Tuning a minibinder against a thiol:disulfide interchange protein

A proline flanked by the cysteines of a Cys-Pro-Gly-Cys motif marks this site. The target is a thiol:disulfide interchange protein from Gammaproteobacteria, possibly a single domain of it, and the binder is a 94-residue minibinder.

Target sequence: MKALLSFVLLINGWLVADAQSIDQEVAATNTMSQYQAGIHYELINPAWPSDGGLPVVYEFFSYMCPGCFSFEPIMNQLESQSNGDETSMNFQIIKVPVALYPQWEPHAKTYYTLKMMGELDRVHQAFFAAIHQYKKQFRTLDDIAVWLSASFGINQKSFVDNANSFAVDSMMRKGQQMIKTMGINRLPTLVVDGKYKPNFDQLKTKNDILGITLYLTQANQ

Starting binder: DSFYYYFNLDDPKDRFEQFFRKKGKDEAQAEFAYNLFQFMQGDGGDVDDDELAELAKQFSPEEQDVLFEVMREVFFHFGFTDEEFEALLRRVLQ

Here is the predicted structure of the unmutated complex.
């Protein structure tokens, strides 16, 4: 029971992708996988539109969500497996911060702002840890800016100005539209290629979650 | 294992209350917690300050202490500060 609530997500074993490095005989064998529509994953209808690029694994998360914090090691595995060598699977990861409550808006804006400033990779894990491990309370963008300056030397005014920018506001609104359109009702949630939502209640281990996510990136529908 | 608080947008009240039931809180305690949560959202939900204070009286001081510590943990993850939570409790429990 606990494993189903905690253990979420594998994205892209590029080493697993070698098993998915497909000639058609291997692809046919993989269609006999233990993953079943309606049990291990659900279809989103209508699907979120593709832009014609690589398959996308969307992660819906919040910095305030304890399950999302626990899920970060799985996301790190997926990111490492989407990157970089000749065995890497061709897919992208897009994280969508969720503000279900007004109190979460500064945290969601922080994600987009740090990404836009090129600071996200340096800060992301530490910000999660500040909230969940060290119990720091961030009510406003200014509270976050003070912490970023003290911990990372990030300029407070620059952070706040970017967080209040039209660009961040636009990304926030797009994220809200995605949440509504894809019917996101739990955190963390993965959606593969805008159409496939792994059912974490039916997946028992981290390897199961990674395996289904990789499977779904290859499931050309 | 208490850290896996899944927020169900389809039925937020039931999912919120189920968390408290899993912590051994009865239906009245869970419903009170949801009413307080809605109130802190700035909407007040179905009840106001005076109604919340009256509802709180159904719990003994010992029950209140246990319930409010669980609520503090949950409300932290919803983005409320301890200061906001304590201020609300003072209004409701006077």
């Amino acid at each position: 029971m606990k494993a189903l609530l905690s253990f979420v997500l594998l994205i892209n074993g590029w080493l697993v992708a070698d098993a998915q490095s497909i000639d058609q005989e291997v692809a046919a064998t993989n269609t006999m996988s233990q993953y079943q529509a309606g049990i291990h994953y659900e279809l989103i209808n209508p699907a979120w539109p593709s832009d014609g690029g690589l398959p996308v694994v969307y992660e819906f998360f919040s910095y305030m969500c304890p399950g999302c914090f626990s899920f970060e090691p799985i996301m790190n595995q997926l990111e490492s497996q989407s990157n970089g060598d000749e065995t890497s699977m061709n897919f992208q990861i897009i994280k969508v911060p969720v503000a279900l409550y007004p109190q979460w808006e500064p945290h969601a804006k922080t994600y987009y702002t740090l990404k836009m400033m090129g600071e996200l990779d340096r800060v992301h894990q530490a910000f999660f840890a500040a909230i969940h491990q060290y119990k720091k309370q961030f009510r406003t963008l200014d509270d976050i800016a003070v912490w970023l300056s003290a911990s990372f030397g990030i300029n407070q005014k620059s952070f706040v100005d970017n967080a209040n920018s039209f660009a961040v506001d636009s990304m926030m609104r797009k994220g809200q539209q995605m949440i509504k359109t894809m019917g996101i009702n739990r955190l963390p949630t993965l959606v593969v290629d805008g159409k496939y939502k792994p059912n974490f209640d039916q997946l028992k281990t981290k390897n199961d979650i990674l395996g289904i996510t990789l499977y779904l990136t290859q499931a050309n529908q | 294992d208490s850290f896996y608080y899944y927020f169900n947008l389809d039925d937020p009240k039931d999912r919120f209350e189920q968390f408290f039931r899993k912590k051994g809180k009865d239906e009245a305690q869970a419903e009170f917690a949801y009413n307080l949560f809605q109130f802190m959202q700035g909407d007040g939900g179905d009840v106001d300050d005076d109604e919340l204070a009256e509802l709180a009286k159904q719990f003994s001081p010992e029950e209140q202490d246990v319930l409010f510590e669980v609520m503090r943990e949950v409300f932290f993850h919803f983005g409320f500060t301890d200061e906001e939570f304590e201020a609300l409790l003072r209004r409701v429990l006077q």

Every structure and outcome here is a computer's prediction, not a laboratory measurement.

At the start, the binder's N-terminal loop lays F3, Y5, Y6 and F7 against the target, with Y5 on that proline, P66. Binder helix 4 brings F76, H77 and F78 to target I131, P66 and Y101, respectively. Each round makes substitutions in the best design so far, called the parent.

Q: In round 1, should F76Y be avoided?

A: No, it boosts predicted binding. Binder F76 rests against target I131, K135 and Q137. Tyrosine keeps these contacts, reaches target M64 and hydrogen-bonds to the backbone of I131 and K136. The hydroxyl probably helps by finding polar partners beside the ring, although binder D82 loses a hydrogen bond to target Q137. This variant becomes the parent.

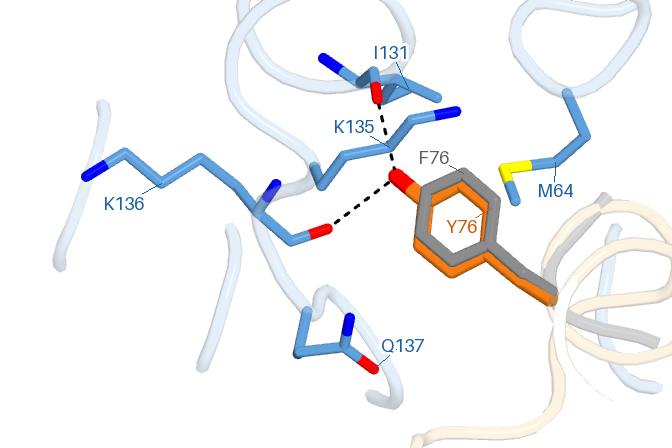
F76Y beside target M64, I131, K135, K136 and Q137, with the old side chain gray, the new one orange and target residues blue. Throughout, dashed lines are the polar contacts of just the one model drawn; the text goes by what most predictions agree on, which may be fewer bonds.

Q: Is the round 2 variant, F7Y+H77I, an improvement over the parent?

A: No, it is predicted to be a large step backward. In the parent, binder F7 touches target C65, Y101 and W104, while binder H77 leans on target P66 and hydrogen-bonds with M64 and W104. Isoleucine cannot make the side-chain bond to M64's backbone, but the variant has no reliable placement, and neither substitution can be singled out.

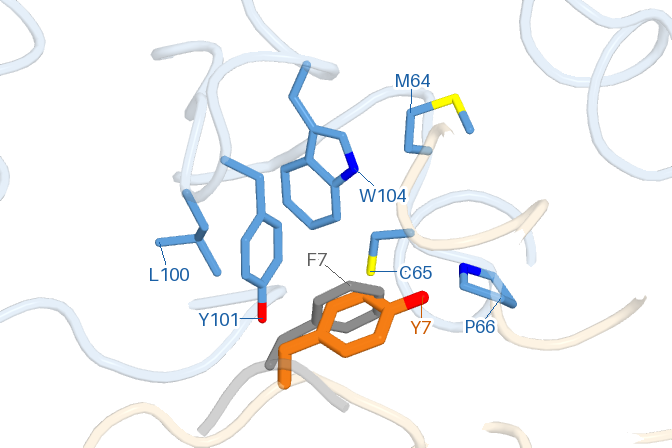
F7Y near target C65, P66, Y101 and W104.

Q: Is F7Y+E73H, in round 3, likely to harm binding?

A: Yes, the prediction is much worse, with no trustworthy binding geometry. The binder's loop residue 7 again gains a hydroxyl, and helix 4 loses an acid at E73, which has no consistent target partner. The contacts do not reveal the cause.

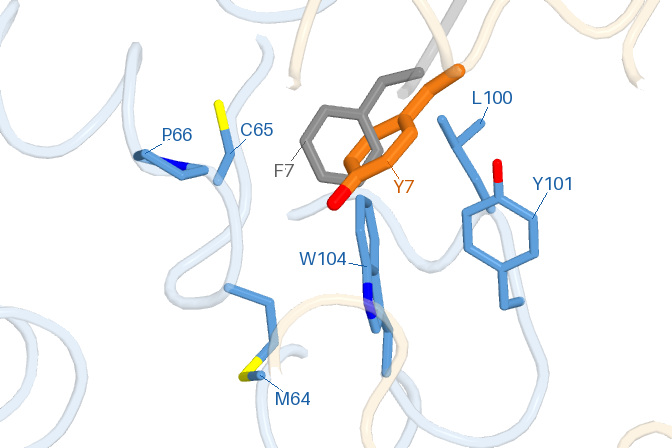
F7Y with target M64, C65, Y101 and W104.

Q: Should round 4's Y76D+H77D+F80Y be avoided?

A: Yes, predicted binding drops sharply and the complex becomes uncertain. Short, charged aspartates replace the binder rings that cover target M64, I131 and P66, plausibly a poor match for that nonpolar surface. Binder F80, a loop residue touching target Q103, changes too, so the blame cannot be divided.

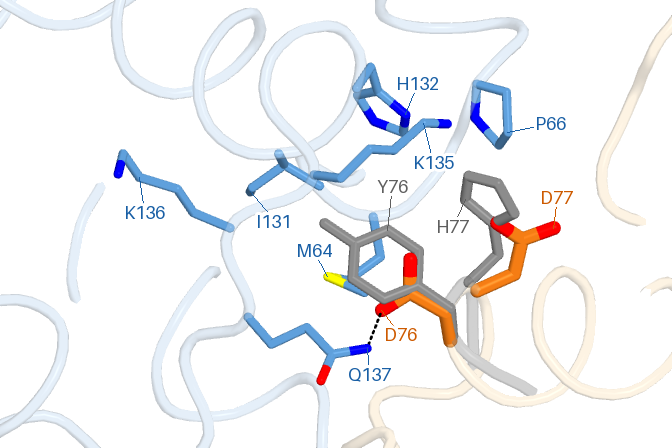
Y76D and H77D near target M64, P66, I131 and K135.

Q: Does F37H+H77L+F80W improve on the parent in round 5?

A: No, it is expected to bind far less well. Binder F37, in helix 2, only grazes target Y101 in the parent. Leucine removes binder H77's polar ring beside target M64, and tryptophan adds bulk near target Q103. Without a dependable model of the complex, the individual effects remain unknown.

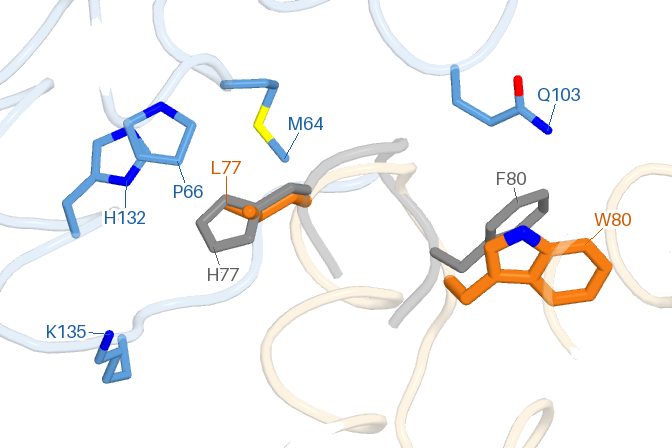
H77L and F80W near target M64, P66 and Q103.

Q: In round 6, is F7Y+F85I likely to be harmful?

A: Yes, very harmful by prediction, and the variant cannot be placed with confidence. Binder F85, in helix 5, makes no lasting target contact, so shrinking it might disturb the binder's own fold. It arrives with the tyrosine near target C65, however, and either could be responsible.

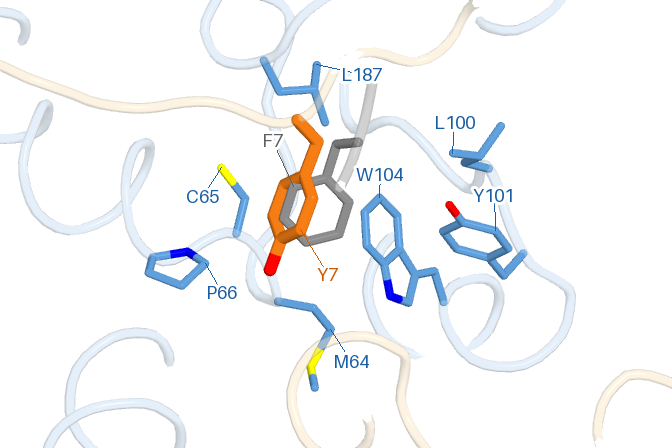
F7Y among target C65, Y101, W104 and L187.

Q: Should Y4F+F7Y+F78E be avoided in round 7?

A: No, computed binding improves, and this becomes the parent. Binder residue 4 moves from target R186 to F200 and I209, nonpolar neighbors that should suit phenylalanine. Binder Y7 trades target Y101 and W104 for P66 and L187, keeps C65 and hydrogen-bonds to M64's backbone. Binder residue 78 leaves target Y101, and its backbone bonds to Q103 and W104, while binder H77 loses its W104 bond.

Binder L9 also gains target N185 and L187, and binder R15 bonds to target Y101. The gain belongs to the combination. After its earlier setbacks, F7Y's effect seems to depend on its companions.

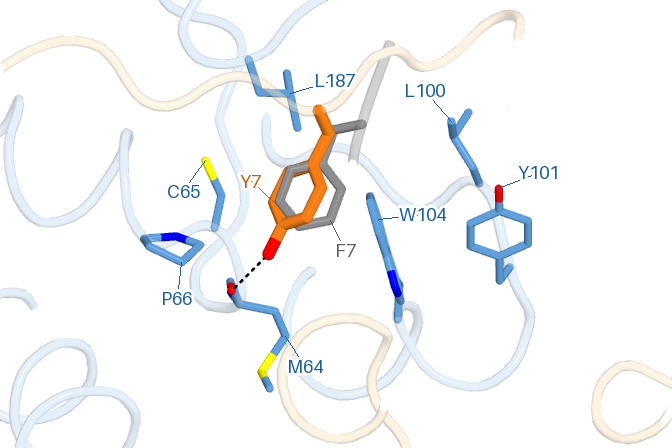
F7Y alongside target M64, C65, P66 and L187.

Q: Is round 8's Y5E+Y76F+H77N an improvement?

A: No, it is predicted to be on par, so the parent stays. Binder residue 5 lets go of target P66, and residues 76 and 77 keep most of their packing but lose their hydrogen bonds to the target backbone. New contacts from binder F3, F4 and Y6, to target L203, P188 and F200 respectively, may compensate. Those hydrogen bonds appear dispensable in this setting.

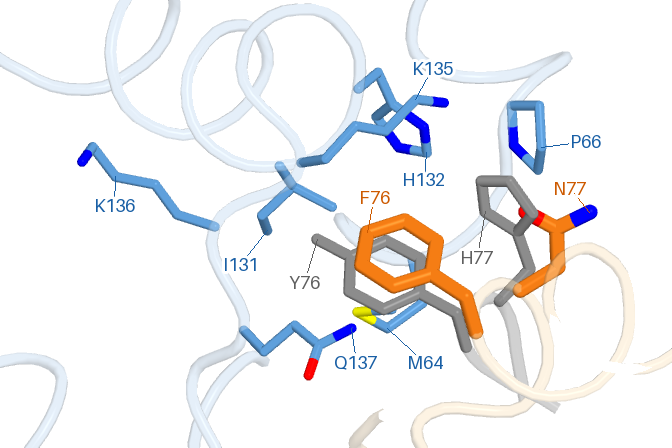
Y76F and H77N near target M64, P66, I131 and K136.

Q: Is D1E+H77I likely to harm binding in round 9?

A: No, it is modelled as beneficial and becomes the parent. Binder residue 1 has no stable target contact either way. Binder I77 gives up histidine's bond to target M64, stays on P66 and bonds to W104 through its own backbone. Binder F4 gains target P188, Y7 gains L100 and Y6 bonds to F200's backbone, while binder F37 and Q41 lose contacts around target Y101.

A nonpolar side chain plausibly suits the proline here. Still, H77I is not tested alone, and it fared badly in round 2's different background.

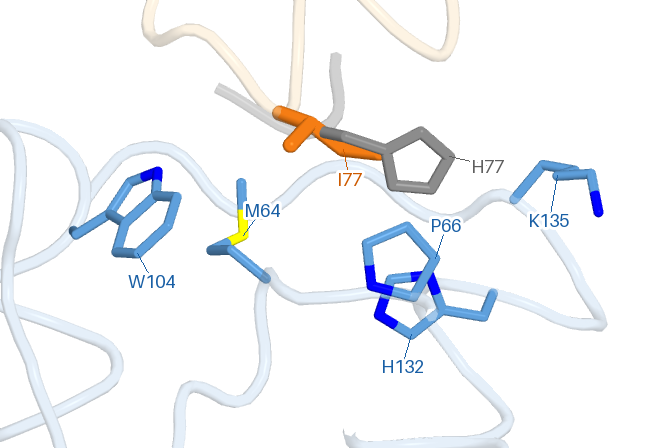
H77I beside target M64, P66 and W104.

Q: In round 10, should K23Y be avoided?

A: Yes, predicted binding drops. Binder K23, in helix 1, lies near the similarly charged target K135. Tyrosine removes that repulsion but only brushes target P66. Binder Y6 loses its bond to target F200, and binder E78, which meets target Y101 in this parent, stops nestling against it. These losses may outweigh any electrostatic relief.

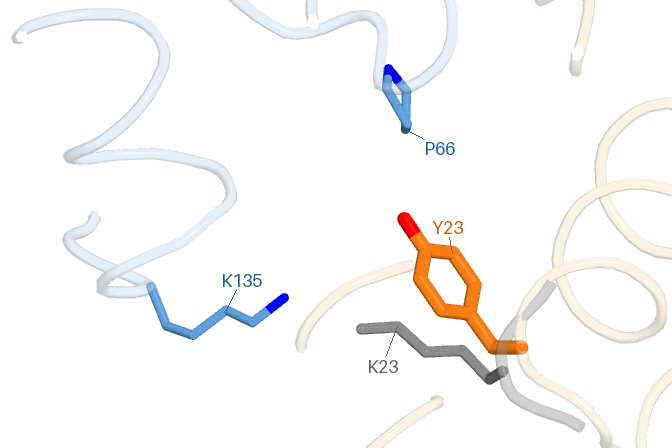
K23Y near target P66 and K135.

Q: Does Y5F improve on the parent in round 11?

A: No, it is a large predicted step backward. Either ring at binder position 5 covers target P66 and G67, and the only reported loss is binder Y6's bond to target F200. Removing the hydroxyl is costly here, but the contacts do not explain why, especially as round 8 tolerated glutamate amid other substitutions.

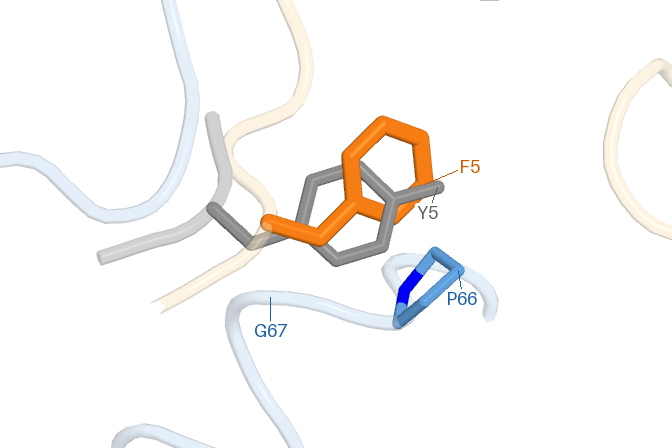
Y5F against target P66 and G67.

Q: Is F4L, in round 12, likely to be harmful?

A: No, it is predicted to be neutral, and the parent is kept. Leucine in the binder's loop holds target F71, F200 and I209 but misses P188, suggesting that this patch needs a hydrophobic group more than a ring. Binder Y6 loses target F200 altogether, so losing that bond is unlikely by itself to explain rounds 10 and 11.

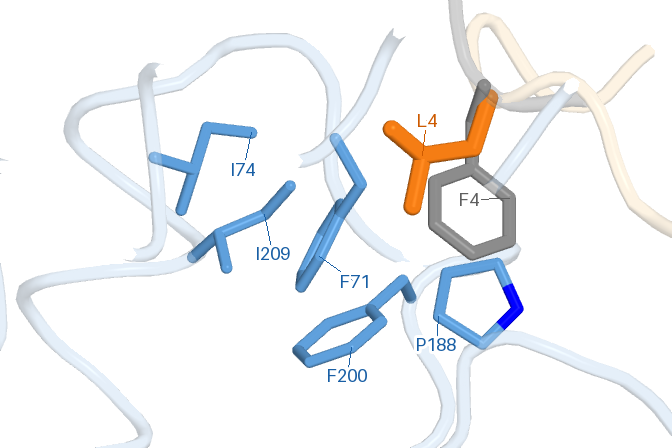
F4L among target F71, P188, F200 and I209.

Q: Should round 13's S2K+F3P+F19Q be avoided?

A: Yes, modelled binding falls steeply. Binder residue 2 stays without a regular partner. Proline at binder position 3 retains target T205, K206 and I209 but loses K204. In helix 1, glutamine scarcely reaches target P66, where binder F19 sat, and binder Y5 slips off P66 and G67. Uncovering that surface is a plausible cause, though no substitution is isolated.

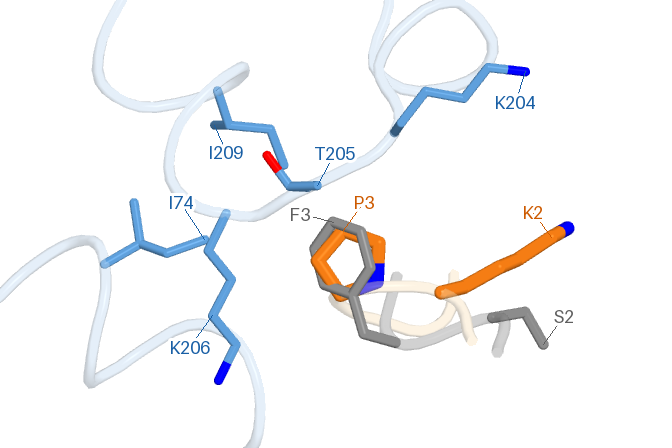
F3P and S2K near target K204, T205, K206 and I209.

Q: Is Y5M+R15A an improvement in round 14?

A: No, it is predicted to be far worse, with no convincing bound arrangement. It removes both the binder ring over target P66 and G67 and the helix 1 arginine that hydrogen-bonds to target Y101. Either loss could matter.

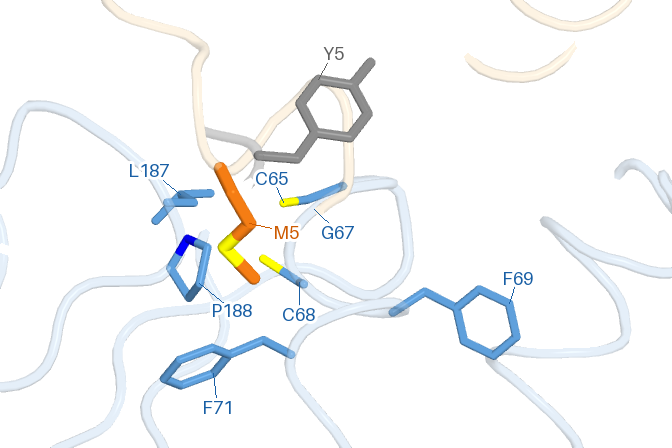
Y5M laid onto the parent's pose, near target C65, G67, C68 and F71.

Q: In round 15, is E78D+D82S likely to harm binding?

A: Yes, severely according to the prediction, which finds no secure placement. Binder E78 touches and hydrogen-bonds to target Y101, and aspartate may be too short to do so. Serine cannot replace the salt bridge from binder D82, in helix 5, to target R139. Their effects cannot be separated.

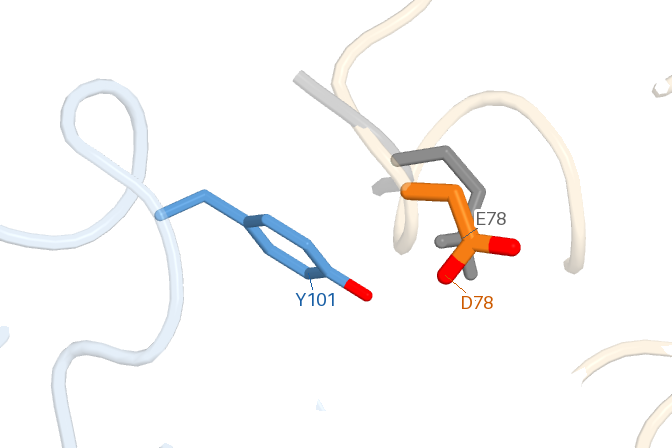
E78D beside target Y101.

The best design overall comes from round 9. It carries D1E+Y4F+F7Y+F76Y+H77I+F78E and is predicted to bind far better than the start, with a confidently modelled interface.

Final binder: ESFFYYYNLDDPKDRFEQFFRKKGKDEAQAEFAYNLFQFMQGDGGDVDDDELAELAKQFSPEEQDVLFEVMREVFYIEGFTDEEFEALLRRVLQ

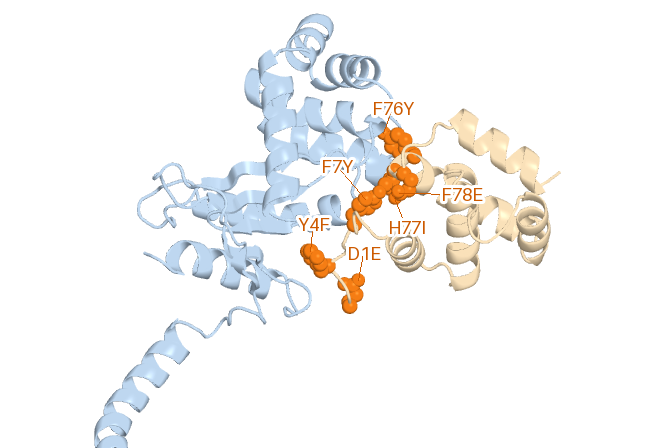
The final complex, with the target pale blue, the binder pale orange and side chains that differ from the start as orange spheres.

Q: What does this target want from a binder?

A: The predictions favor covering target P66 with binder Y5, F19 and I77, with tyrosine strongly preferred to phenylalanine at position 5. Along the binder's N-terminal loop, they favor F3 beside target K204 to K206, phenylalanine or leucine at position 4 against target F71, F200 and I209, and Y6 beside target R186. Binder Y7 and L9 add hydrophobic contact around target L100 and pair their backbones with target L187 and N185, respectively.

Binder position 76 suits an aromatic ring. In the final model its tyrosine lies against target M64 and Q137 to R139, hydrogen-bonding to H107 and F138's backbone. Polar partners complete the interface: binder R15 and E78 for target Y101, binder E73 for target K135, and binder D82 for target R139.

The predictions disfavor Y5F and K23Y individually. On combined substitutions only, they also warn against aspartates at binder positions 76 and 77, stripping the cover from target P66, and shortening the binder's polar side chains at 15, 78 and 82.